Tuning an antibody Fv against the flagellar chaperone FliS

A protein surface that mixes hydrophobic and charged side chains poses a double problem. A binder must cover the nonpolar groups closely enough to exclude water, yet give every charge it buries a partner to replace the water it displaces. The site considered here is such a surface, mostly helical, with leucine, methionine, phenylalanine and isoleucine lying among lysine, arginine and glutamate. It belongs to the flagellar secretion chaperone FliS from Acidobacteriota.

Target sequence: MNPNYGGTAANHYLIQQINGASPERLMFMLLEGAQKFLLQAIAAVRRRDIATRARMVNRVSSIVEELAIRLNHEEGGELVGNLTRIYDWWLKELFEASQRNEAERLETIERQIAEMKTAWAELDQRQSTTQASPLSAQGLVG

The binder is an antibody Fv, made of a heavy and a light variable domain.

Starting design: VH: QVQLVQSGAEVKKPGASVKVSCKASGYTFTDYIMHWVRQAPGQGLEWMGYINPSNGETKYNEKFKGKATMTSDTSASTAYMELSSLRSDDTAVYYCAREDLLTKDLAYWGQGTTVTVSS VL: DIVMTQSPSTLSASVGDRVTITCKASQSLVFDFAWYQQKPGKAPKLLISDADDLESGVPSRFSGSGSGTEFTLTISSLQPDDFATYFCQQVFLTPYTFGQGTKLEIK

Computed backbone of the complex, before any changes:
């Protein structure tokens, strides 16, 4: 990441924050933070910087735990159950891939995070055209 | 080498306006969001808002909507904040500050511009 | 708005002391949190980003910890140069609120 991070990435953050802090927006923002730290962890693995990799993976894991805490298990049904399983798998895989310095496994998680970000961004945009978010109305986010 | 140089101190009467400038150097101005922070005498820091110089988009703390107007001039690498309808409780030091590379933390600060509003 | 509550408001300590300043957020920030130092008449200086990342040029006696809702700034061995006011800031959701400040006075 070079000094130009602020260009495209800053524009993306600014645009999303203008839309407010809906539950879907919050999940998107958490995933964005996780992706940032995971990319740093991947780079650290490749340069054999064990300390930085460990720090960044721990941050990603903490964010994934926060994503899980924000799910509404009492009213979320099968979709919340599926998200819980995905987050649990990410936590396990992050730990194992980090312990073995396996960049490819971390990259797989990064791609899955990117896909999840897109899904939450789409749901956030639907919320801007309705009174309640689809996830909030379905009980996915408490 | 990143530098933010703000305009000089201002003394104004109630009802007037003031425009504070913040000239950036040592980096590509349009790549980073510029924030404004105020500090009234003997008080803490208050986040006022930010501007994205690449597209002119702003976000204001609701407390300062209608009071502050943030703009930028990309050809001059300069951010501006105008305060309108000044009152004595607008007396403060006003800082510009630039975000860090990978965070939203304020890594680089201007020296501050003291605005004094007195009758 | 996310409320940031610093404690203590004023702290008196001697050179060589270990001091701790705490900041509590009204909701979880995870890691979107910073510490600043401000000396009289000067702009604030970023000390710690992302809750525990020490900024370049900041002495190693400074450290940050915490995640979620509770964060601490620790100075392991207080030096005369550490006399200042310290502020926390959340950068998770706008408005990016600051704590009210902790004035560190050296005896």
């Amino acid at each position: 990441m070079n000094p130009n991070y602020g260009g495209t990435a800053a524009n993306h953050y600014l645009i999303q924050q203008i839309n407010g802090a809906s539950p879907e927006r919050l999940m998107f923002m958490l995933l964005e933070g996780a992706q940032k730290f995971l990319l740093q962890a991947i780079a650290a693995v490749r340069r054999r910087d064990i300390a930085t990799r460990a720090r960044m993976v721990n941050r990603v894991s903490s964010i994934v735990e926060e994503l899980a805490i924000r799910l509404n298990h009492e009213e979320g049904g099968e979709l919340v159950g599926n998200l819980t399983r995905i987050y649990d798998w990410w936590l396990k895989e992050l730990f194992e891939a980090s312990q073995r310095n396996e960049a490819e496994r971390l990259e797989t998680i990064e791609r899955q995070i990117a896909e999840m970000k897109t899904a939450w961004a789409e749901l956030d945009q639907r919320q801007s055209t309705t009174q309640a978010s689809p996830l909030s109305a379905q009980g996915l986010v408490g | 080498q990143v530098q933010l140089v703000q305009s000089g101190a201002e003394v104004k009467k109630p009802g007037a306006s003031v425009k504070v400038s913040c000239k950036a150097s040592g980096y590509t101005f349009t790549d980073y969001i510029m924030h404004w922070v105020r500090q009234a005498p003997g008080q803490g820091l208050e986040w006022m808002g930010y501007i994205n110089p690449s597209n002119g988009e702003t976000k204001y703390n609701e407390k300062f909507k209608g009071k502050a107007t943030m703009t930028s001039d990309t050809s001059a690498s300069t951010a501006y904040m105008e305060l309108s309808s000044l009152r004595s409780d607008d007396t403060a030091v006003y800082y510009c500050a630039r975000e860090d590379l990978l965070t939203k933390d304020l890594a680089y600060w201007g020296q501050g511009t003291t605005v004094t509003v007195s009758s | 708005d996310i409320v940031m509550t610093q404690s203590p408001s004023t702290l008196s300590a001697s050179v060589g002391d270990r001091v701790t300043i705490t900041c509590k957020a009204s909701q979880s920030l995870v890691f979107d949190f910073a510490w600043y130092q401000q000396k009289p008449g000067k702009a604030p200086k970023l000390l710690i980003s992302d809750a525990d990342d020490l900024e370049s040029g900041v002495p190693s006696r400074f450290s940050g910890s915490g995640s979620g809702t509770e964060f601490t700034l620790t100075i392991s061995s207080l030096q005369p140069d550490d006399f200042a006011t310290y502020f926390c800031q959340q950068v998770f959701l706008t408005p990016y609120t600051f704590g009210q400040g902790t004035k560190l006075e050296i005896k």

Residues are numbered sequentially along each chain, not by an antibody scheme. All structures and all gains or losses in binding described here come from computation, not experiment. Each round is compared with the reference, meaning the best design so far. At first this is the starting design, which cannot be placed on FliS with confidence.

Round 1. Changing light phenylalanine 31 to glutamine, in CDR-L1, is expected to hurt binding. The edit trades an aromatic ring for a flexible polar amide. Neither design has a reliable position on the target, so the loss cannot be traced to a particular contact, and the reference keeps its phenylalanine.

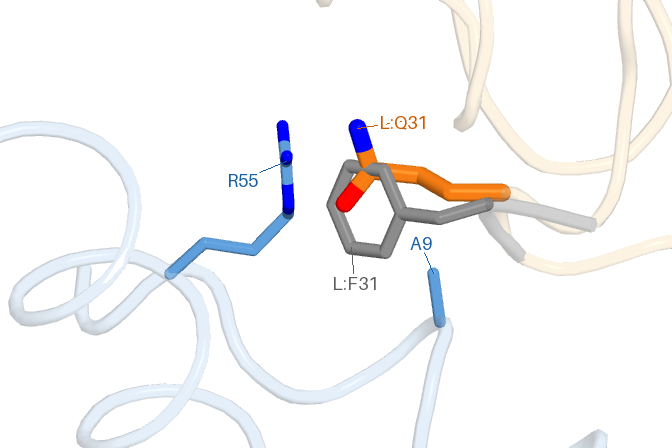
Light phenylalanine 31 (gray) to glutamine (orange), with target Ala9 and Arg55 (blue) and the old binder laid onto the new pose. Each close-up shows one of several predicted models, with close polar atoms joined by dashes; a bond that most other predictions lack is treated as absent in the text.

Round 2. Heavy tyrosine 32 to methionine, heavy threonine 58 to methionine and light leucine 93 to tryptophan are together expected to hurt. They remove hydroxyl groups from CDR-H1 and CDR-H2 and put a bulky ring in CDR-L3. With the binding geometry still unresolved, no single edit can be blamed, and none is kept.

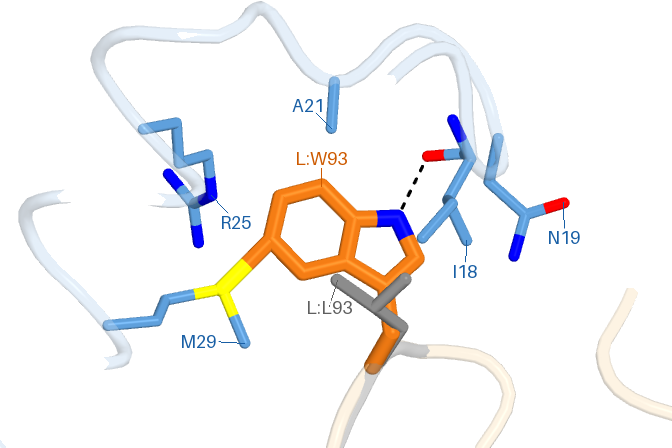
Light leucine 93 to tryptophan near target Ile18, Asn19, Ala21, Arg25 and Met29, with the old binder superimposed on the new pose.

Round 3. This round combines light phenylalanine 31 to methionine, light aspartate 50 to asparagine and light tyrosine 96 to arginine, and the set is expected to hurt. CDR-L1 and CDR-L3 each lose a ring, while the loss of an acid from CDR-L2 and the new arginine make the light chain more positive. That may suit a site bearing lysine and arginine poorly, but there is no trustworthy pose to test the idea against. The reference stands.

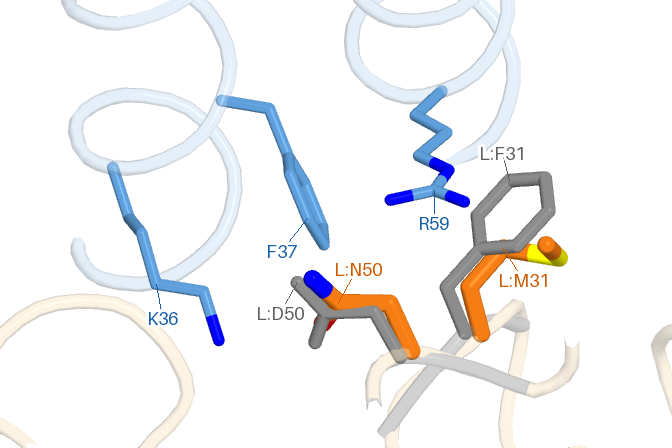
Light aspartate 50 to asparagine and phenylalanine 31 to methionine near target Lys36, Phe37 and Arg59, with the old binder laid onto the new pose.

Round 4. Heavy lysine 104 to tryptophan, in CDR-H3, is expected to hurt. A flexible, charged side chain gives way to a large, rigid one. The placement of the Fv is uncertain both before and after, so contacts offer no explanation, and the lysine stays.

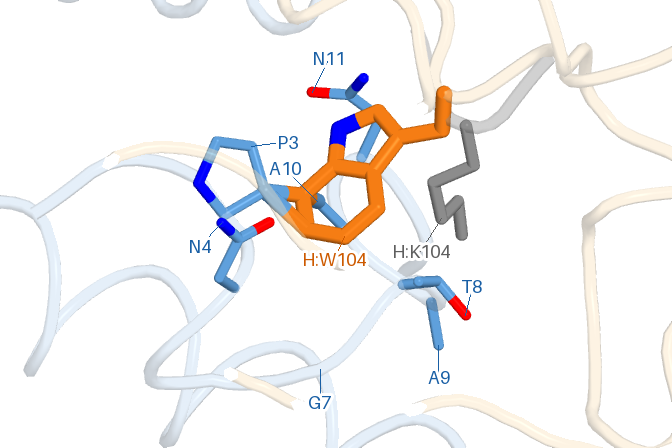
Heavy lysine 104 to tryptophan near target Pro3, Asn4 and Gly7 through Asn11, with the old binder overlaid on the new pose.

Round 5. Changing light leucine 29 to valine, in CDR-L1, is expected to help. The Fv now takes a well-defined position on FliS, although light Val29 itself makes no lasting contact with it. The effect is probably indirect: the shorter, beta-branched side chain may fit better beneath the loop and help present its neighbors to the target. This variant becomes the reference.

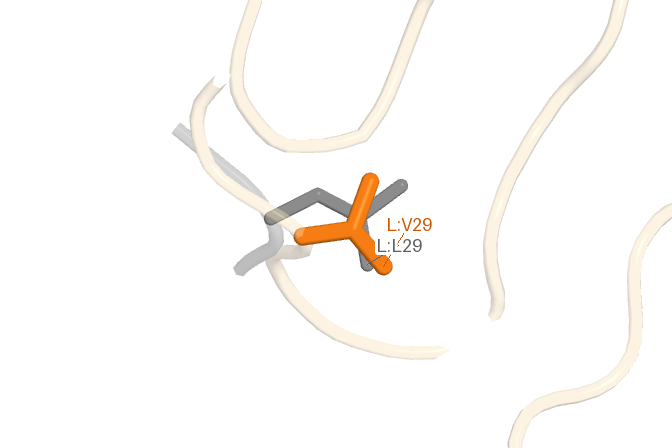
Light leucine 29 to valine, with no target residue close enough to be drawn.

Round 6. Light phenylalanine 31 to glutamate is expected to hurt severely. In the reference, the ring lies against target Phe37, Arg59 and Ser62, whereas the variant has no dependable pose. An acid might seem a natural partner for the arginine, but it cannot supply a flat nonpolar face and is costly to bury. That probably outweighs any attraction, and the edit is dropped.

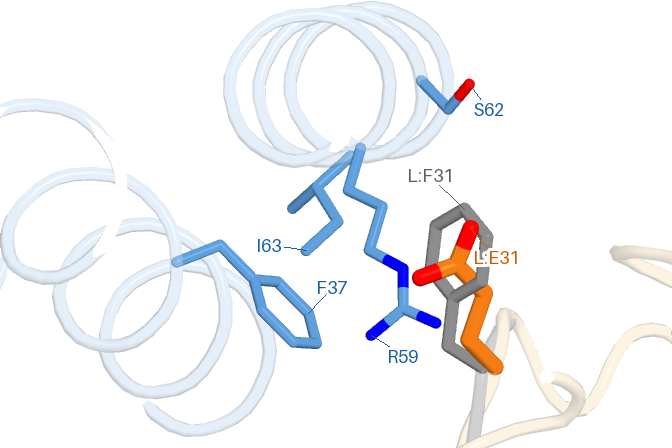
Light phenylalanine 31 to glutamate among target Phe37, Arg59, Ser62 and Ile63, with the variant laid onto the earlier pose.

Round 7. Light aspartate 52 to proline, in CDR-L2, is expected to hurt a great deal. The aspartate forms salt bridges with target Arg55 and Arg59, and with proline the Fv can no longer be placed reliably. Proline removes the charge and also restricts the backbone, so lost attraction, a distorted loop or both could be responsible. The reference is unchanged.

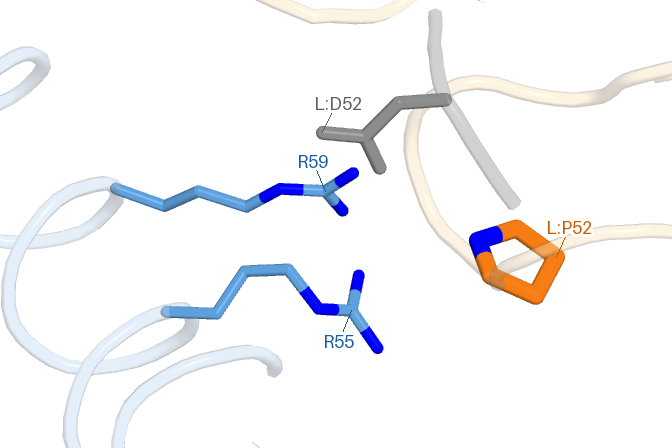
Light aspartate 52 to proline beside target Arg55 and Arg59, with the variant superimposed on the earlier pose.

Round 8. Changing light phenylalanine 31 to tyrosine is expected to hurt. The edit only adds a hydroxyl to the ring that meets target Phe37, Arg59 and Ser62, yet the pose becomes uncertain. The penalty is smaller than for glutamate, which suggests that the ring retains some value but that a polar tip is poorly accommodated. Phenylalanine is retained.

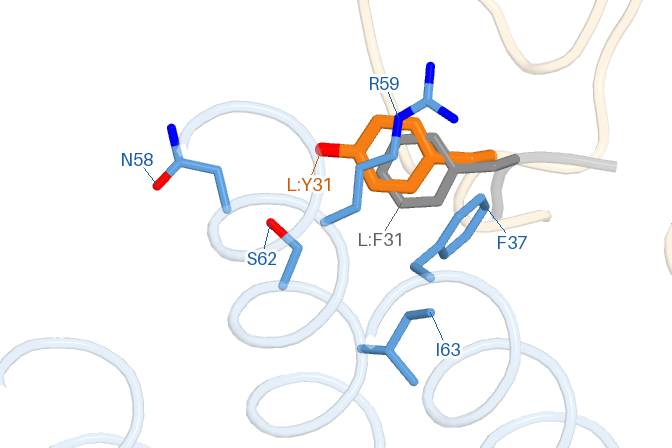
Light phenylalanine 31 to tyrosine among target Phe37, Asn58, Arg59, Ser62 and Ile63.

Round 9. Light phenylalanine 31 to leucine is expected to hurt badly. The packing against target Phe37, Arg59 and Ser62 gives way to an ill-defined complex, even though leucine is hydrophobic. Taken with glutamine, glutamate and tyrosine, this implies that the position needs both the flat shape and the nonpolar character of phenylalanine. The edit is discarded.

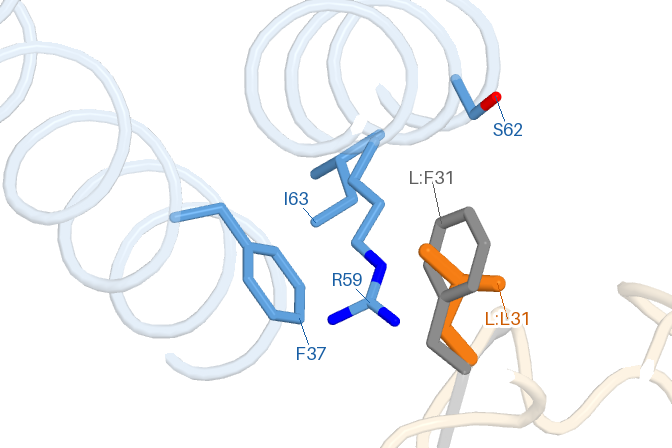
Light phenylalanine 31 to leucine among target Phe37, Arg59, Ser62 and Ile63.

Round 10. Light aspartate 52 to glutamate is expected to help greatly. Where the aspartate pairs with target Arg55 and Arg59, the glutamate pairs with Arg59 alone. The pose shifts, and light Asp50 loses a backbone hydrogen bond to target Arg59. These losses do not explain a gain, but the extra methylene group may let the acid reach its partner while the rest of the Fv sits more comfortably. The variant, carrying light Val29 and Glu52, becomes the reference.

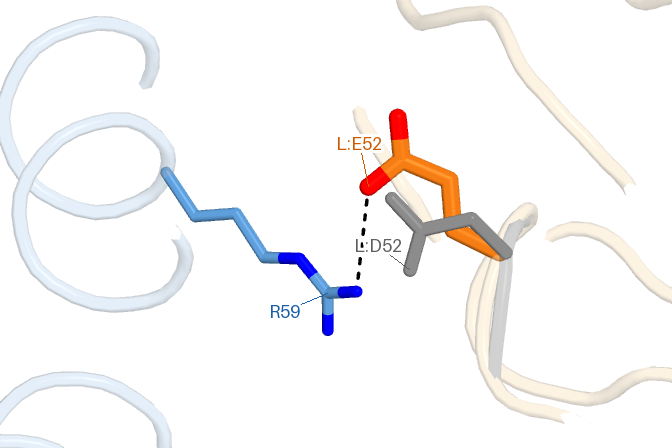
Light aspartate 52 to glutamate beside target Arg59, with the old binder laid onto the new pose.

Round 11. Heavy tyrosine 32 to aspartate, heavy isoleucine 33 to glutamine and heavy aspartate 105 to serine are together expected to help. Heavy positions 32, in CDR-H1, and 105, in CDR-H3, have no persistent contact with FliS before or after. Heavy Ile33 rests against target Tyr13, a contact the glutamine gives up. The pose shifts again, and heavy Leu102 comes to pack against target Lys36. The benefit may lie in this repositioning, though it cannot be assigned to any one edit. All three pass into the new reference.

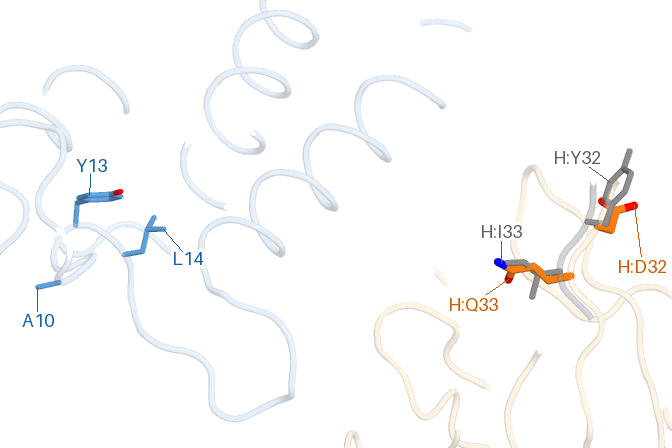
Heavy isoleucine 33 to glutamine and tyrosine 32 to aspartate, with target Ala10, Tyr13 and Leu14.

Round 12. The combination of heavy leucine 102 to glutamate, light glutamate 52 to aspartate and light aspartate 53 to glutamate is expected to hurt. Heavy Glu102 keeps the leucine's backbone hydrogen bond to target Lys36 but not its packing. In CDR-L2, light Asp52 again bridges target Arg55 and Arg59, and the backbone hydrogen bond between light Asp50 and target Arg59 returns. Light position 53, which paired with both arginines, now holds only Arg55. The arrangement of these acids may matter as much as their charge, although the edits are not separated here. None is kept.

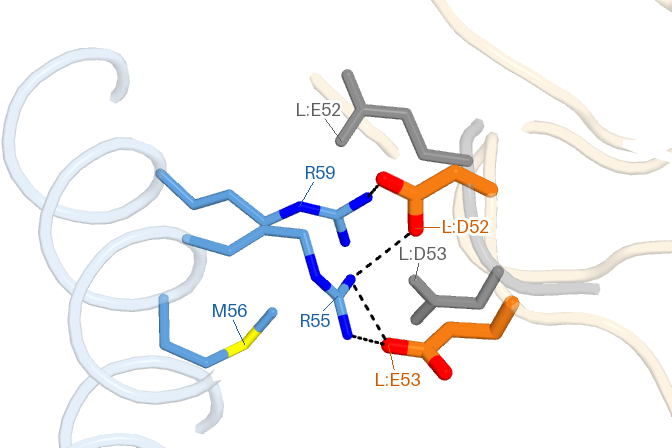
Light aspartate 53 to glutamate and glutamate 52 to aspartate, with target Arg55, Met56 and Arg59.

Round 13. Made together, heavy leucine 102 to isoleucine, light valine 30 to leucine and light aspartate 53 to threonine are expected to hurt sharply. In the reference, heavy Leu102 engages target Lys36, light Val30 in CDR-L1 touches target Ile63, and light Asp53 pairs with target Arg55 and Arg59. The variant has no convincing placement. Removing the acid is a plausible cause, but either reshaped hydrophobic side chain could contribute. The reference stands.

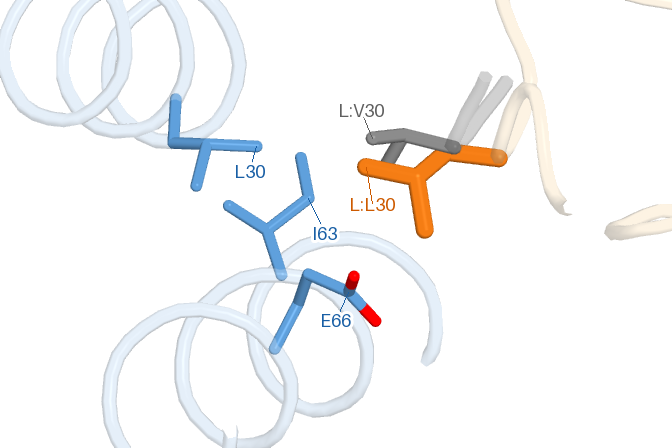
Light valine 30 to leucine near target Leu30, Ile63 and Glu66.

Round 14. On its own, light glutamate 52 to aspartate is expected to hurt greatly. The shorter acid keeps the salt bridge to target Arg59 and adds Arg55, while light Asp50 regains its backbone hydrogen bond to target Arg59. This mirrors round 10 with a different heavy chain, and shows that a richer network of polar contacts need not mean better predicted binding. Aspartate may make those contacts at some cost in strain or desolvation. Glutamate stays.

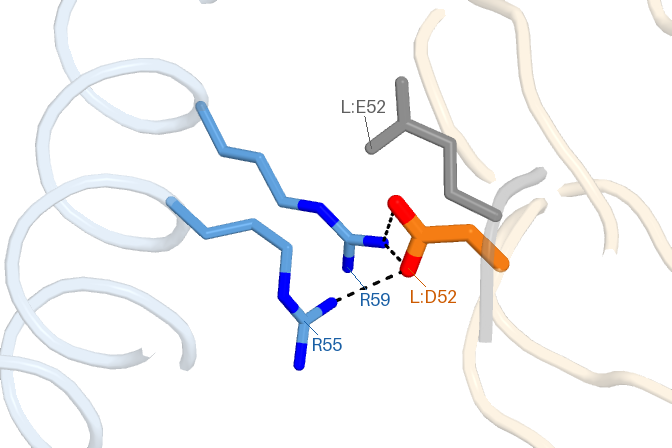
Light glutamate 52 to aspartate beside target Arg55 and Arg59.

Round 15. Changing heavy leucine 102 to tyrosine is expected to leave binding about the same. The backbone hydrogen bond to target Lys36 survives, while the packing against that lysine disappears. A main-chain bond can persist across different side chains, which may explain the tolerance. The result also cautions against crediting this packing for the gain in round 11. The reference keeps leucine.

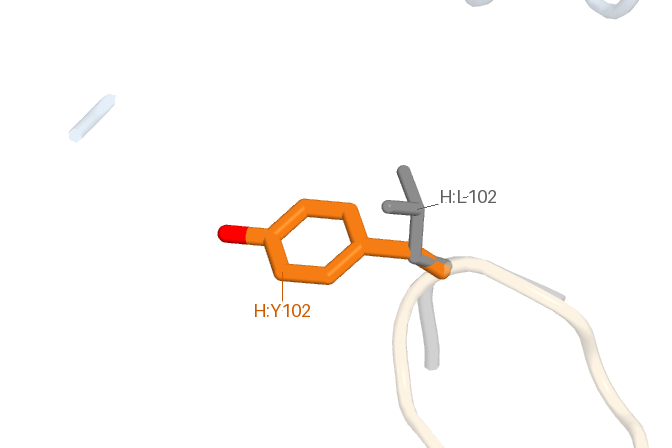
Heavy leucine 102 to tyrosine, with the old binder laid onto the new pose and no target residue near enough to be drawn.

Round 16. Heavy leucine 102 to glutamate, light valine 30 to isoleucine and light glutamate 52 to aspartate are jointly expected to hurt. Light Ile30 reaches target Leu30 and Glu66 as well as Ile63, while heavy Glu102 retains only the backbone hydrogen bond to target Lys36. Light Asp52 pairs with target Arg55 and Arg59, and light Asp50 recovers its backbone bond to the latter. As in round 12, the loss is smaller than with light Asp52 alone, so the accompanying edits may partly compensate, but neither is tested singly. The set is not adopted.

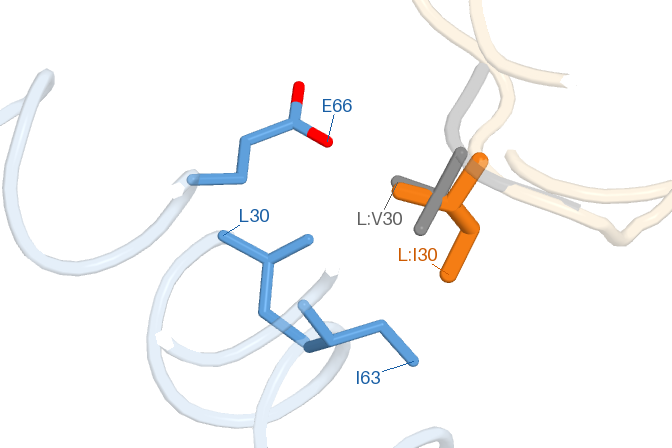
Light valine 30 to isoleucine near target Leu30, Ile63 and Glu66.

The best design overall is the reference established in round 11, which is predicted to bind far better than the start and has a confidently modelled interface. It carries light leucine 29 to valine, light aspartate 52 to glutamate, heavy tyrosine 32 to aspartate, heavy isoleucine 33 to glutamine and heavy aspartate 105 to serine.

Final design: VH: QVQLVQSGAEVKKPGASVKVSCKASGYTFTDDQMHWVRQAPGQGLEWMGYINPSNGETKYNEKFKGKATMTSDTSASTAYMELSSLRSDDTAVYYCAREDLLTKSLAYWGQGTTVTVSS VL: DIVMTQSPSTLSASVGDRVTITCKASQSVVFDFAWYQQKPGKAPKLLISDAEDLESGVPSRFSGSGSGTEFTLTISSLQPDDFATYFCQQVFLTPYTFGQGTKLEIK

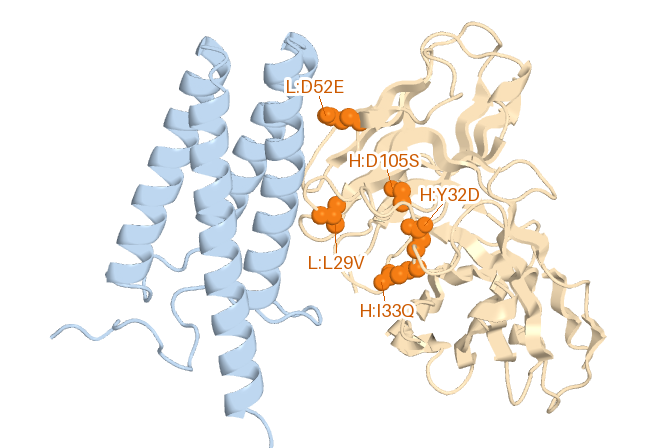
The whole final complex, with FliS in pale blue, the Fv in pale orange and the side chains that differ from the start as orange spheres.

Against this target, the predictions favor an interface carried mainly by the light chain. Its hydrophobic part calls for a plain aromatic ring at light position 31, where phenylalanine lies against target Phe37, Arg59, Ser62 and Ile63. Beside it, light Val30 touches target Ile63, and valine is preferred to leucine at light position 29, probably for loop support. Light Phe92 and Leu93 cover target Leu26 and Met29, with the phenylalanine also reaching target Leu30. Light Ser28 hydrogen bonds to target Glu66, and light Asp1 makes a backbone hydrogen bond with target Asn19. Apart from positions 29 and 31, these roles rest on the modelled structure and not on single edits.

For the basic part of the site, the predictions favor acids in CDR-L2. Light Asp50 pairs with target Lys36 and rests against Phe37, light Glu52 pairs with target Arg59, and light Asp53 pairs with target Arg55 and Arg59. Length matters at light position 52, where glutamate is strongly preferred to aspartate. Heavy position 102 supplies a backbone hydrogen bond to target Lys36 with either leucine or tyrosine, and heavy Asp32, Gln33 and Ser105 are favored as a group. The changes to avoid are polar or aliphatic replacements for light Phe31, proline or the shorter acid at light position 52 and, more tentatively, removal of the neighboring negative charges.